# A nanobody against dCMP deaminase

The target is dCMP deaminase: MSIRTSSKSLVSIATFKENNMCESCYHGPIPPTTEVKEETGGNRIVIKAGMIQEAFVPNEGLYAILDPLAKYKKNAETYLKVANQFAQLSKYDGTKVGCVIVKEGNMISHGINGYPKAVNDHIVNQMSREDRLDLAIHAEENALLKLMETGQKPAGSVAYVTHHPCIKCAARLYTAGIYVVVMPKQDEMFMEAWIRPKLEIYERLNMMHFIELDWKL

The starting nanobody, numbered sequentially along its chain: QVQLVESGGGLVQAGGSLRLSCAASGFTLSIPIMAWYRQAPGKEREWVAAIISSSGSTRYADSVKGRFTISRDNAKNTVYLQMNSLKPEDTAVYYCNVAEVYGDRIERQYWGQGTQVTVSA

The predicted pose of the binder on its target:
């Protein structure tokens, strides 16, 4: 992409709204007609298709325009490390998963995969593996259920999860008003063969964004 | 007791072909995914191909797309990797993998011992 200098007047730069959730609103990557020209102290951009025609953007702001999901990656490693520490408390005998929900810079909830409180270690030891798998509650679900207990509203929050969500957890997060999920680098085989095909409808319909960092826990 | 046994590795000239096999035994549950991974010296193990048992659907890493074909014989619980148009970059130890999946998560993975594939220039 490139932005050409123009002699015309500058307009407001605040035209991309990622969480507006209006069907006519732009929710995708930066428009292909964007031109960027480096200037002293920043960049001049030209955006078409009903957006800002021209703007001067300091270098820091250019990243937000060129990558509208960049704000969700800020501090993501820290939030995911916190989620991973919670995951270590999981009594689940398979993969241990942690989730934190962040709203406006505040962690408002967390969840760990596991069993309902009444299912203690003695009961778990008496159950078959299949029954334990059926009874287990996902970290994302527990994080949402904790918000019911505290009364905080998840709408507009971001979920930071140590592992990809399943399609049902994705649906629950969406219904709760959480449209962005951030995760560390996942197993490539499983993502490409199993998960992405099941989650693609959310991205195709611009309902949710699943951000997989190029960083491992 | 779960066992995965790979075979079919060896030395081959660039442009040549090999067929890897992996026989799975000792599983009491259905096997939803079988896959091949590879690891070159000094590199991290990377995914190569996967096949979903219920649908027969296949997926490939970009580096092998069009050259490698994964297939499965359900009666023998055996997965194959047909490798055509081999390049020196394909030189690696190839590992068979079985993944147990529940709730859209990998619950367990099992690995074979590996079979060496060496592609000479």
């Amino acid at each position: 992409m490139s932005i050409r200098t123009s002699s015309k007047s500058l307009v407001s730069i605040a035209t991309f709204k990622e969480n507006n959730m209006c069907e006519s609103c732009y929710h995708g990557p930066i428009p292909p007609t964007t031109e960027v020209k480096e200037e002293t102290g920043g960049n001049r951009i030209v955006i078409k298709a009903g957006m800002i025609q021209e703007a001067f953007v300091p270098n820091e702001g250019l990243y937000a325009i060129l990558d509208p999901l960049a704000k969700y990656k800020k501090n993501a490693e820290t939030y995911l490390k916190v989620a991973n520490q919670f995951a270590q408390l999981s009594k689940y005998d398979g993969t241990k998963v942690g989730c934190v929900i962040v709203k406006e810079g505040n962690m408002i909830s967390h969840g760990i995969n596991g069993y309902p409180k009444a299912v203690n270690d003695h009961i778990v030891n008496q159950m078959s593996r299949e029954d334990r798998l059926d009874l287990a509650i996902h970290a994302e679900e527990n994080a949402l259920l904790k918000l019911m207990e505290t009364g905080q509203k998840p709408a507009g929050s971001v979920a930071y999860v140590t592992h990809h969500p399943c399609i049902k957890c994705a649906a629950r997060l969406y219904t709760a008003g959480i449209y962005v999920v951030v995760m560390p680098k996942q197993d490539e085989m499983f993502m490409e063969a199993w998960i992405r095909p099941k989650l693609e409808i959310y991205e195709r319909l611009n309902m949710m964004h699943f951000i997989e960092l190029d960083w491992k826990l | 007791q779960v066992q995965l046994v790979e075979s079919g590795g060896g030395l081959v000239q660039a442009g040549g072909s090999l067929r890897l096999s992996c026989a799975a035994s000792g599983f009491t549950l259905s096997i939803p995914i079988m896959a091949w991974y590879r690891q070159a010296p000094g590199k991290e193990r990377e995914w190569v191909a996967a096949i979903i048992s219920s649908s027969g659907s296949t997926r490939y890493a970009d580096s092998v797309k069009g050259r490698f074909t994964i297939s499965r014989d359900n009666a023998k619980n055996t997965v194959y990797l047909q490798m055509n148009s081999l390049k020196p970059e394909d030189t690696a130890v190839y590992y068979c993998n079985v993944a147990e999946v529940y709730g859209d998560r990998i619950e367990r993975q099992y690995w074979g011992q590996g079979t060496q594939v060496t592609v000479s220039a």

All structures and changes in binding described here are computed predictions, and none has been measured.

## CDR3 and the neighbouring CDR1

The first variant combines I33M in CDR1 with Y102K and D104L in CDR3, and its predicted affinity falls far below that of the starting design, which remains the reference. Originally, I33 rests against target M189, F190 and W194, and Y102 meets target L133 and D134. D104 forms a salt bridge with target K198 and hydrogen bonds to target W194 and the I167 backbone. The variant cannot be placed reliably on the target, and no single substitution can be blamed.

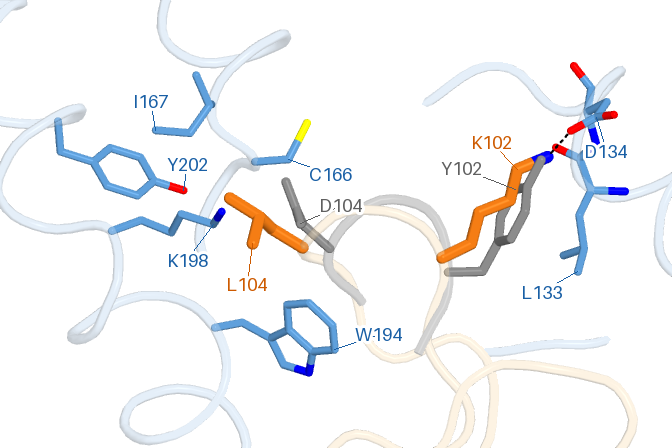
D104L and Y102K near target L133, D134, W194 and K198, with old side chains gray, new ones orange and target residues blue. In every panel, a dashed line is a polar contact in that particular model; only those that persist from model to model count as bonds in the text.

If G103Q is introduced into CDR3, binding is predicted to improve. Glycine only grazes target H138 and C166, whereas glutamine hydrogen-bonds to H138. The gain could come from that bond or simply from replacing a flexible glycine, which may steady the loop. This variant becomes the reference.

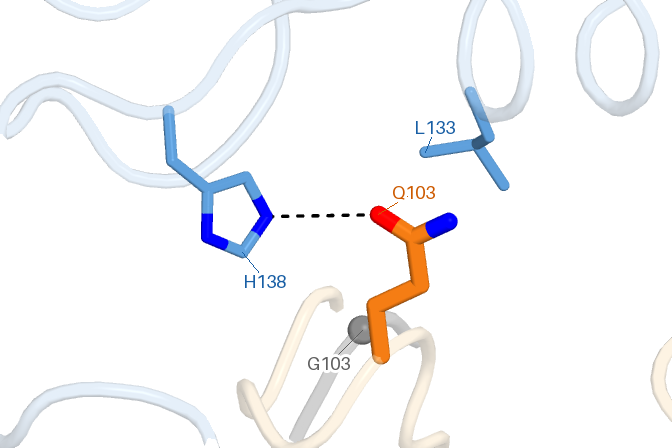
G103Q beside target L133 and H138.

For Y102K alone, predicted binding shows essentially no change. Tyrosine lies against target L133 and D134 and hydrogen-bonds to the latter. Lysine keeps the L133 contact and forms salt bridges with target E130 and D134, so this acidic patch appears to accept either side chain. Lysine alone is therefore unlikely to explain the first variant's loss. The reference keeps Y102.

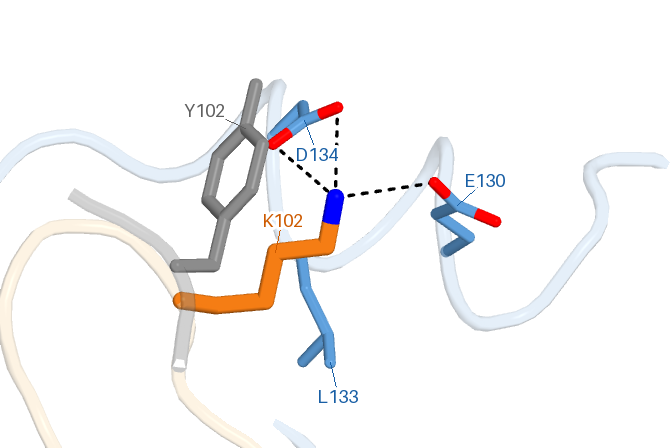
Y102K beside target E130, L133 and D134.

Versus the reference, V101I in CDR3 is predicted to bind worse. Both side chains sit against target F190 and W194, while binder I33 loses its contact with F190 in the variant. The extra carbon may disturb the fit in this setting, but the contacts offer no firm explanation. The reference is unchanged.

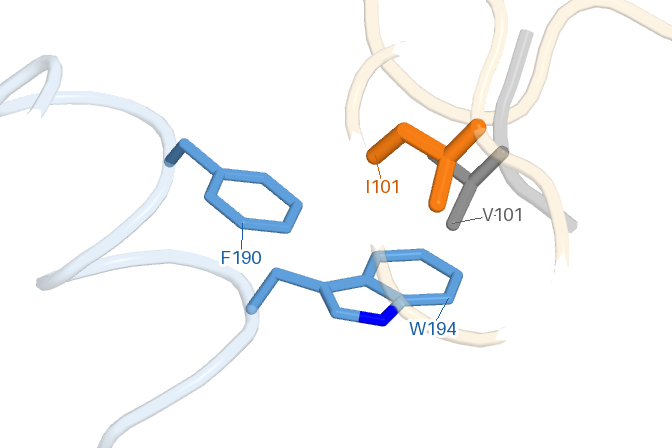
V101I beside target F190 and W194.

With P32L in CDR1 and V101I and D104G in CDR3, the modelled affinity is higher than the reference's. Neither residue at position 32 holds a lasting contact with the target, and position 101 still meets target F190 and W194. Glycine at 104 gives up the aspartate's hydrogen bonds to target I167 and W194. Meanwhile, CDR1 gains a foothold: binder T28 hydrogen-bonds to target R129, and binder L29 settles against target R129 and L133. The loops may have rearranged, although this variant cannot show which substitution is responsible. All three enter the reference.

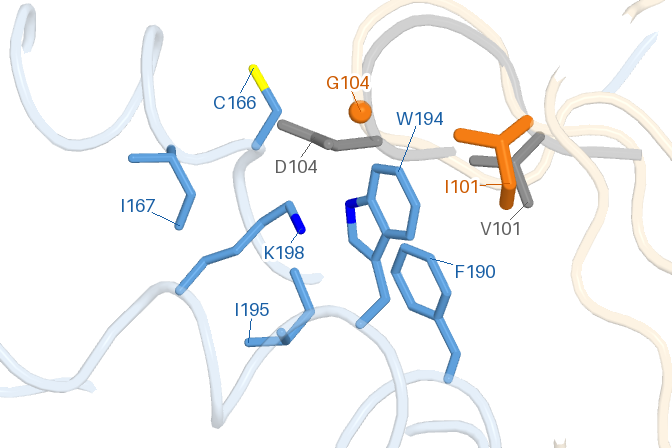
D104G and V101I among target C166, I167, F190, W194 and K198.

## From the tip of CDR3 to its base

R105K leaves predicted affinity diminished, and arginine stays. The arginine touches target V97, forms a salt bridge with target E140 and hydrogen-bonds to the backbone of target H163 and H164. Lysine preserves the salt bridge and lies against target H138, P165 and C166, but loses the backbone bonds. Positive charge alone seems insufficient here. Arginine's flat guanidinium group can donate hydrogen bonds across a wider span than lysine's single amine.

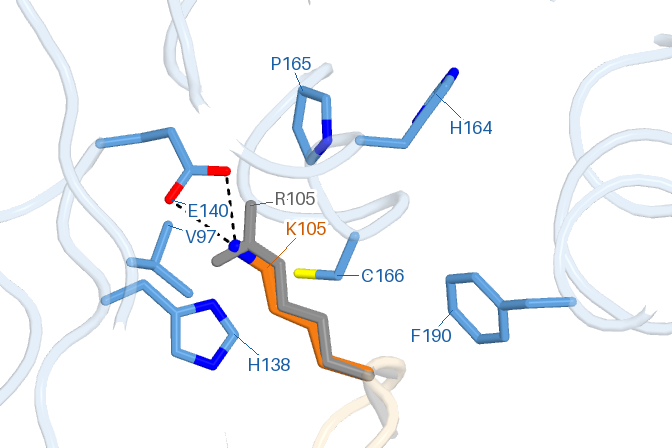
R105K among target V97, H138, E140, H164 and P165.

If the binder takes G104A, binding is expected to weaken greatly. Glycine only skims target C166, F190 and W194. Alanine makes firmer contact with C166, but binder E107 loses its backbone-to-backbone hydrogen bond with target T95. So large a cost for one methyl group suggests tight space or a backbone shape that glycine adopts most easily. Glycine is retained.

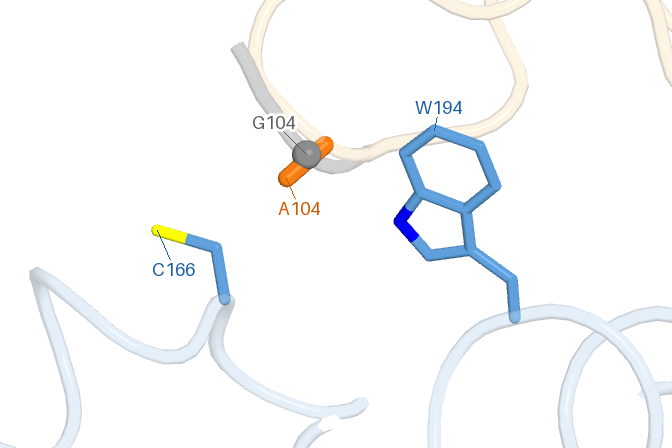
G104A beside target C166 and W194.

Q109R, at the base of CDR3, moves predicted binding in no clear direction. Glutamine has only marginal contact with target D187 and M189, while arginine forms a salt bridge with D187. However, the bridge between binder E107 and target R129 disappears, so the gain and loss may cancel. The reference keeps Q109.

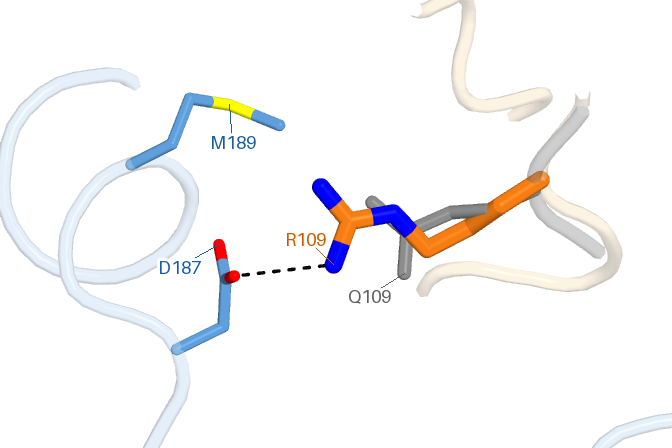
Q109R beside target D187 and M189.

Compared with the reference, the neighbouring substitution R108N is predicted to bind worse. Arginine pairs with target D93 while lying against target R129, despite their shared positive charge. Asparagine removes that apparent repulsion and hydrogen-bonds to R129, but it loses the D93 salt bridge, and binder E107 loses its bridge to R129. Those ion pairs probably outweigh the repulsion. R108 stays.

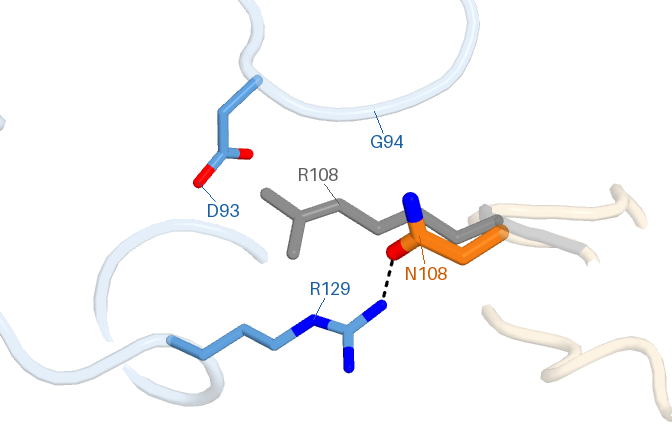
R108N beside target D93, G94 and R129.

## Contacts across the three loops

The computed affinity of L29D, in CDR1, is lower than the reference's. Leucine rests against target R129 and L133, whereas aspartate finds no stable partner, and binder T28 also loses its hydrogen bond to R129. A nearby arginine does not guarantee a salt bridge, and this spot seems to favor a nonpolar side chain. Leucine is kept.

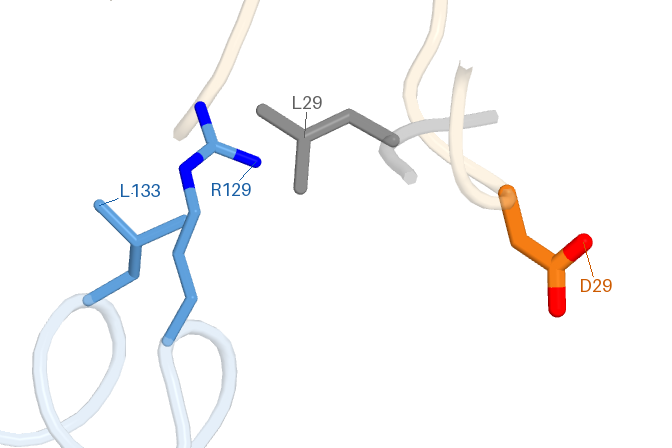
L29D beside target R129 and L133.

Back in CDR3, G104N leaves predicted affinity greatly diminished and is set aside. Like glycine, asparagine merely brushes target C166, F190 and W194, adding only a faint contact with target K198. Binder R105 even gains a hydrogen bond to target H138, so the contacts do not explain the loss. As with alanine, the cost may lie in the shape of the loop.

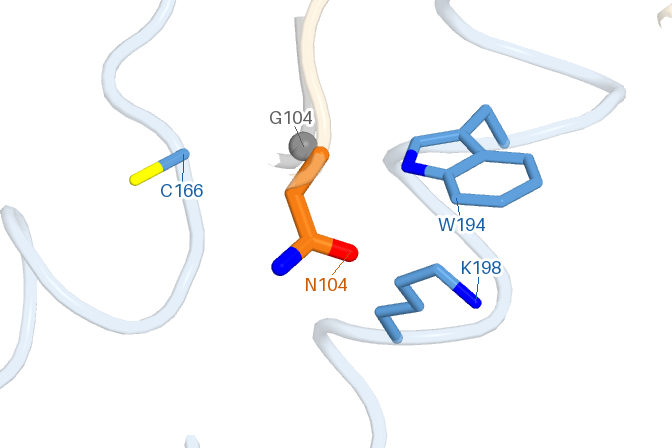
G104N beside target C166, W194 and K198.

If I52F is introduced into CDR2, binding is predicted to weaken. Both residues contact target W194, so the larger ring gains no new partner. Elsewhere, binder I33 loses contact with target F190, and binder R105 gains a hydrogen bond to target H138. These mixed changes leave the cause uncertain, though the ring may fit less comfortably. Isoleucine remains.

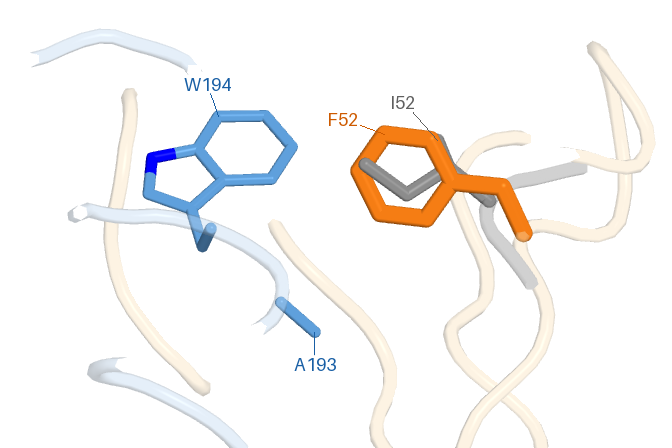
I52F beside target A193 and W194.

For Q103S in CDR3, predicted binding stays about level. Serine sits loosely near target H138 and C166 and lacks glutamine's hydrogen bond to H138. That bond thus appears dispensable, and the earlier gain at this position may owe more to replacing glycine. The reference keeps Q103.

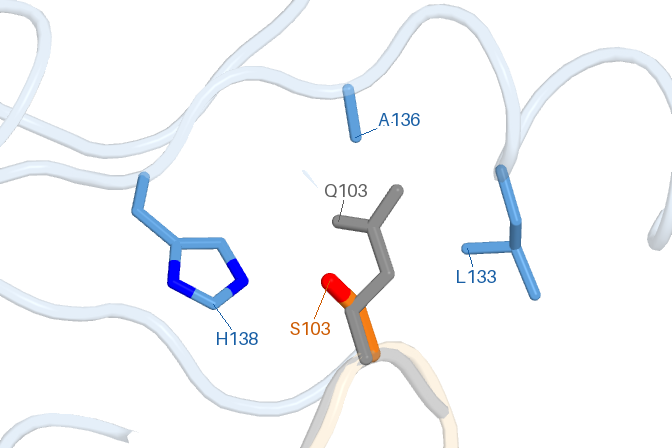
Q103S beside target L133, A136 and H138.

## CDR2 and the CDR3 loop

Versus the reference, R59V in CDR2 is predicted to bind better. Arginine contacts target A193, while valine lies against both E192 and A193 on that target helix. Binder I33 also gains contact with A193, although it loses target F190, and binder I52 loses target W194. A compact nonpolar side chain may seat this face better than a long charged one, even beside a glutamate. R59V joins the reference.

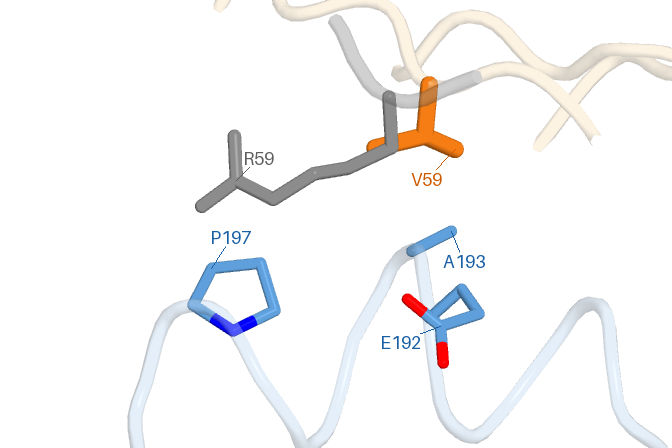
R59V beside target E192, A193 and P197.

With I52S in CDR2 and R105Q and R108G in CDR3, the modelled affinity is far lower than the reference's. Serine loses the isoleucine's contact with target A193. Glutamine still touches target H138, but gives up the salt bridge to target E140 and the backbone bonds to target H163 and H164. Glycine loses the bridge to target D93, and binder E107 loses its backbone bonds to target T95. The result fits the earlier costs of replacing either arginine, but the loss cannot be divided among the substitutions. None is kept.

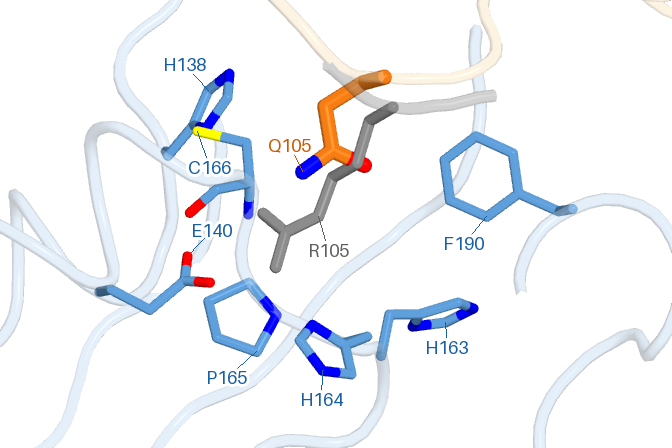
R105Q among target H138, E140, H163 and H164.

G104D, which restores the starting residue, leaves predicted affinity diminished. Where glycine makes little contact, aspartate lies against target C166 and W194 and hydrogen-bonds to W194 and the target I167 backbone. In exchange, binder R105 loses its bond to the target H163 backbone, and binder E107 loses its backbone bonds to target T95. The local gains apparently come at the expense of the rest of the loop, though they may explain why aspartate costs less than alanine or asparagine. This reversal isolates a benefit of glycine, which stays.

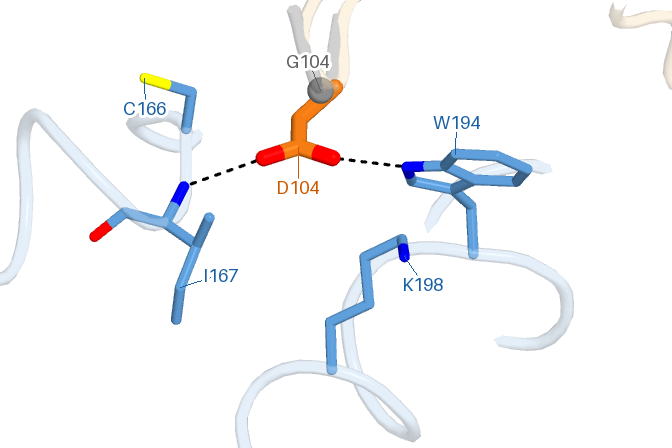
G104D beside target C166, I167, W194 and K198.

## The whole interface

The best design carries P32L, R59V, V101I, G103Q and D104G, and is predicted to bind far better than the starting nanobody.

Its sequence is: QVQLVESGGGLVQAGGSLRLSCAASGFTLSILIMAWYRQAPGKEREWVAAIISSSGSTVYADSVKGRFTISRDNAKNTVYLQMNSLKPEDTAVYYCNVAEIYQGRIERQYWGQGTQVTVSA

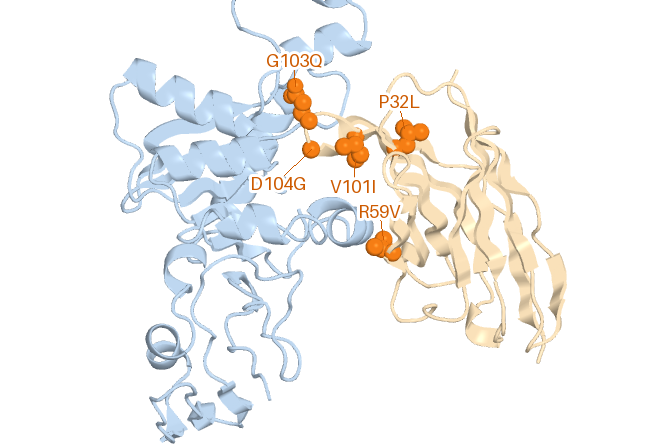
The final complex, with the target pale blue, the binder pale orange and side chains that differ from the start as orange spheres.

The predictions favor a CDR3 anchored by two arginines, with R105 reaching target E140 and the H163 and H164 backbone, and R108 pairing with target D93. Between them, the backbone of binder I106 and E107 hydrogen-bonds to target T95. Glycine is preferred at binder position 104, while 103 accepts glutamine or serine and 102 accepts tyrosine or lysine.

Around that loop, the predictions favor moderately sized nonpolar side chains: leucine at 29 against target R129 and L133, and isoleucine at 52 and valine at 59 by target A193. Binder I33, Y37, W47, A50 and I101 cover more of the target helix from E188 to W194, although none is shown to be the best choice, and V101I alone is unfavorable.

The changes to avoid are replacing either anchoring arginine, adding a side chain at 104, placing aspartate at 29 and enlarging 52 to phenylalanine. A new hydrogen bond or salt bridge to this target is best judged together with the contacts it displaces.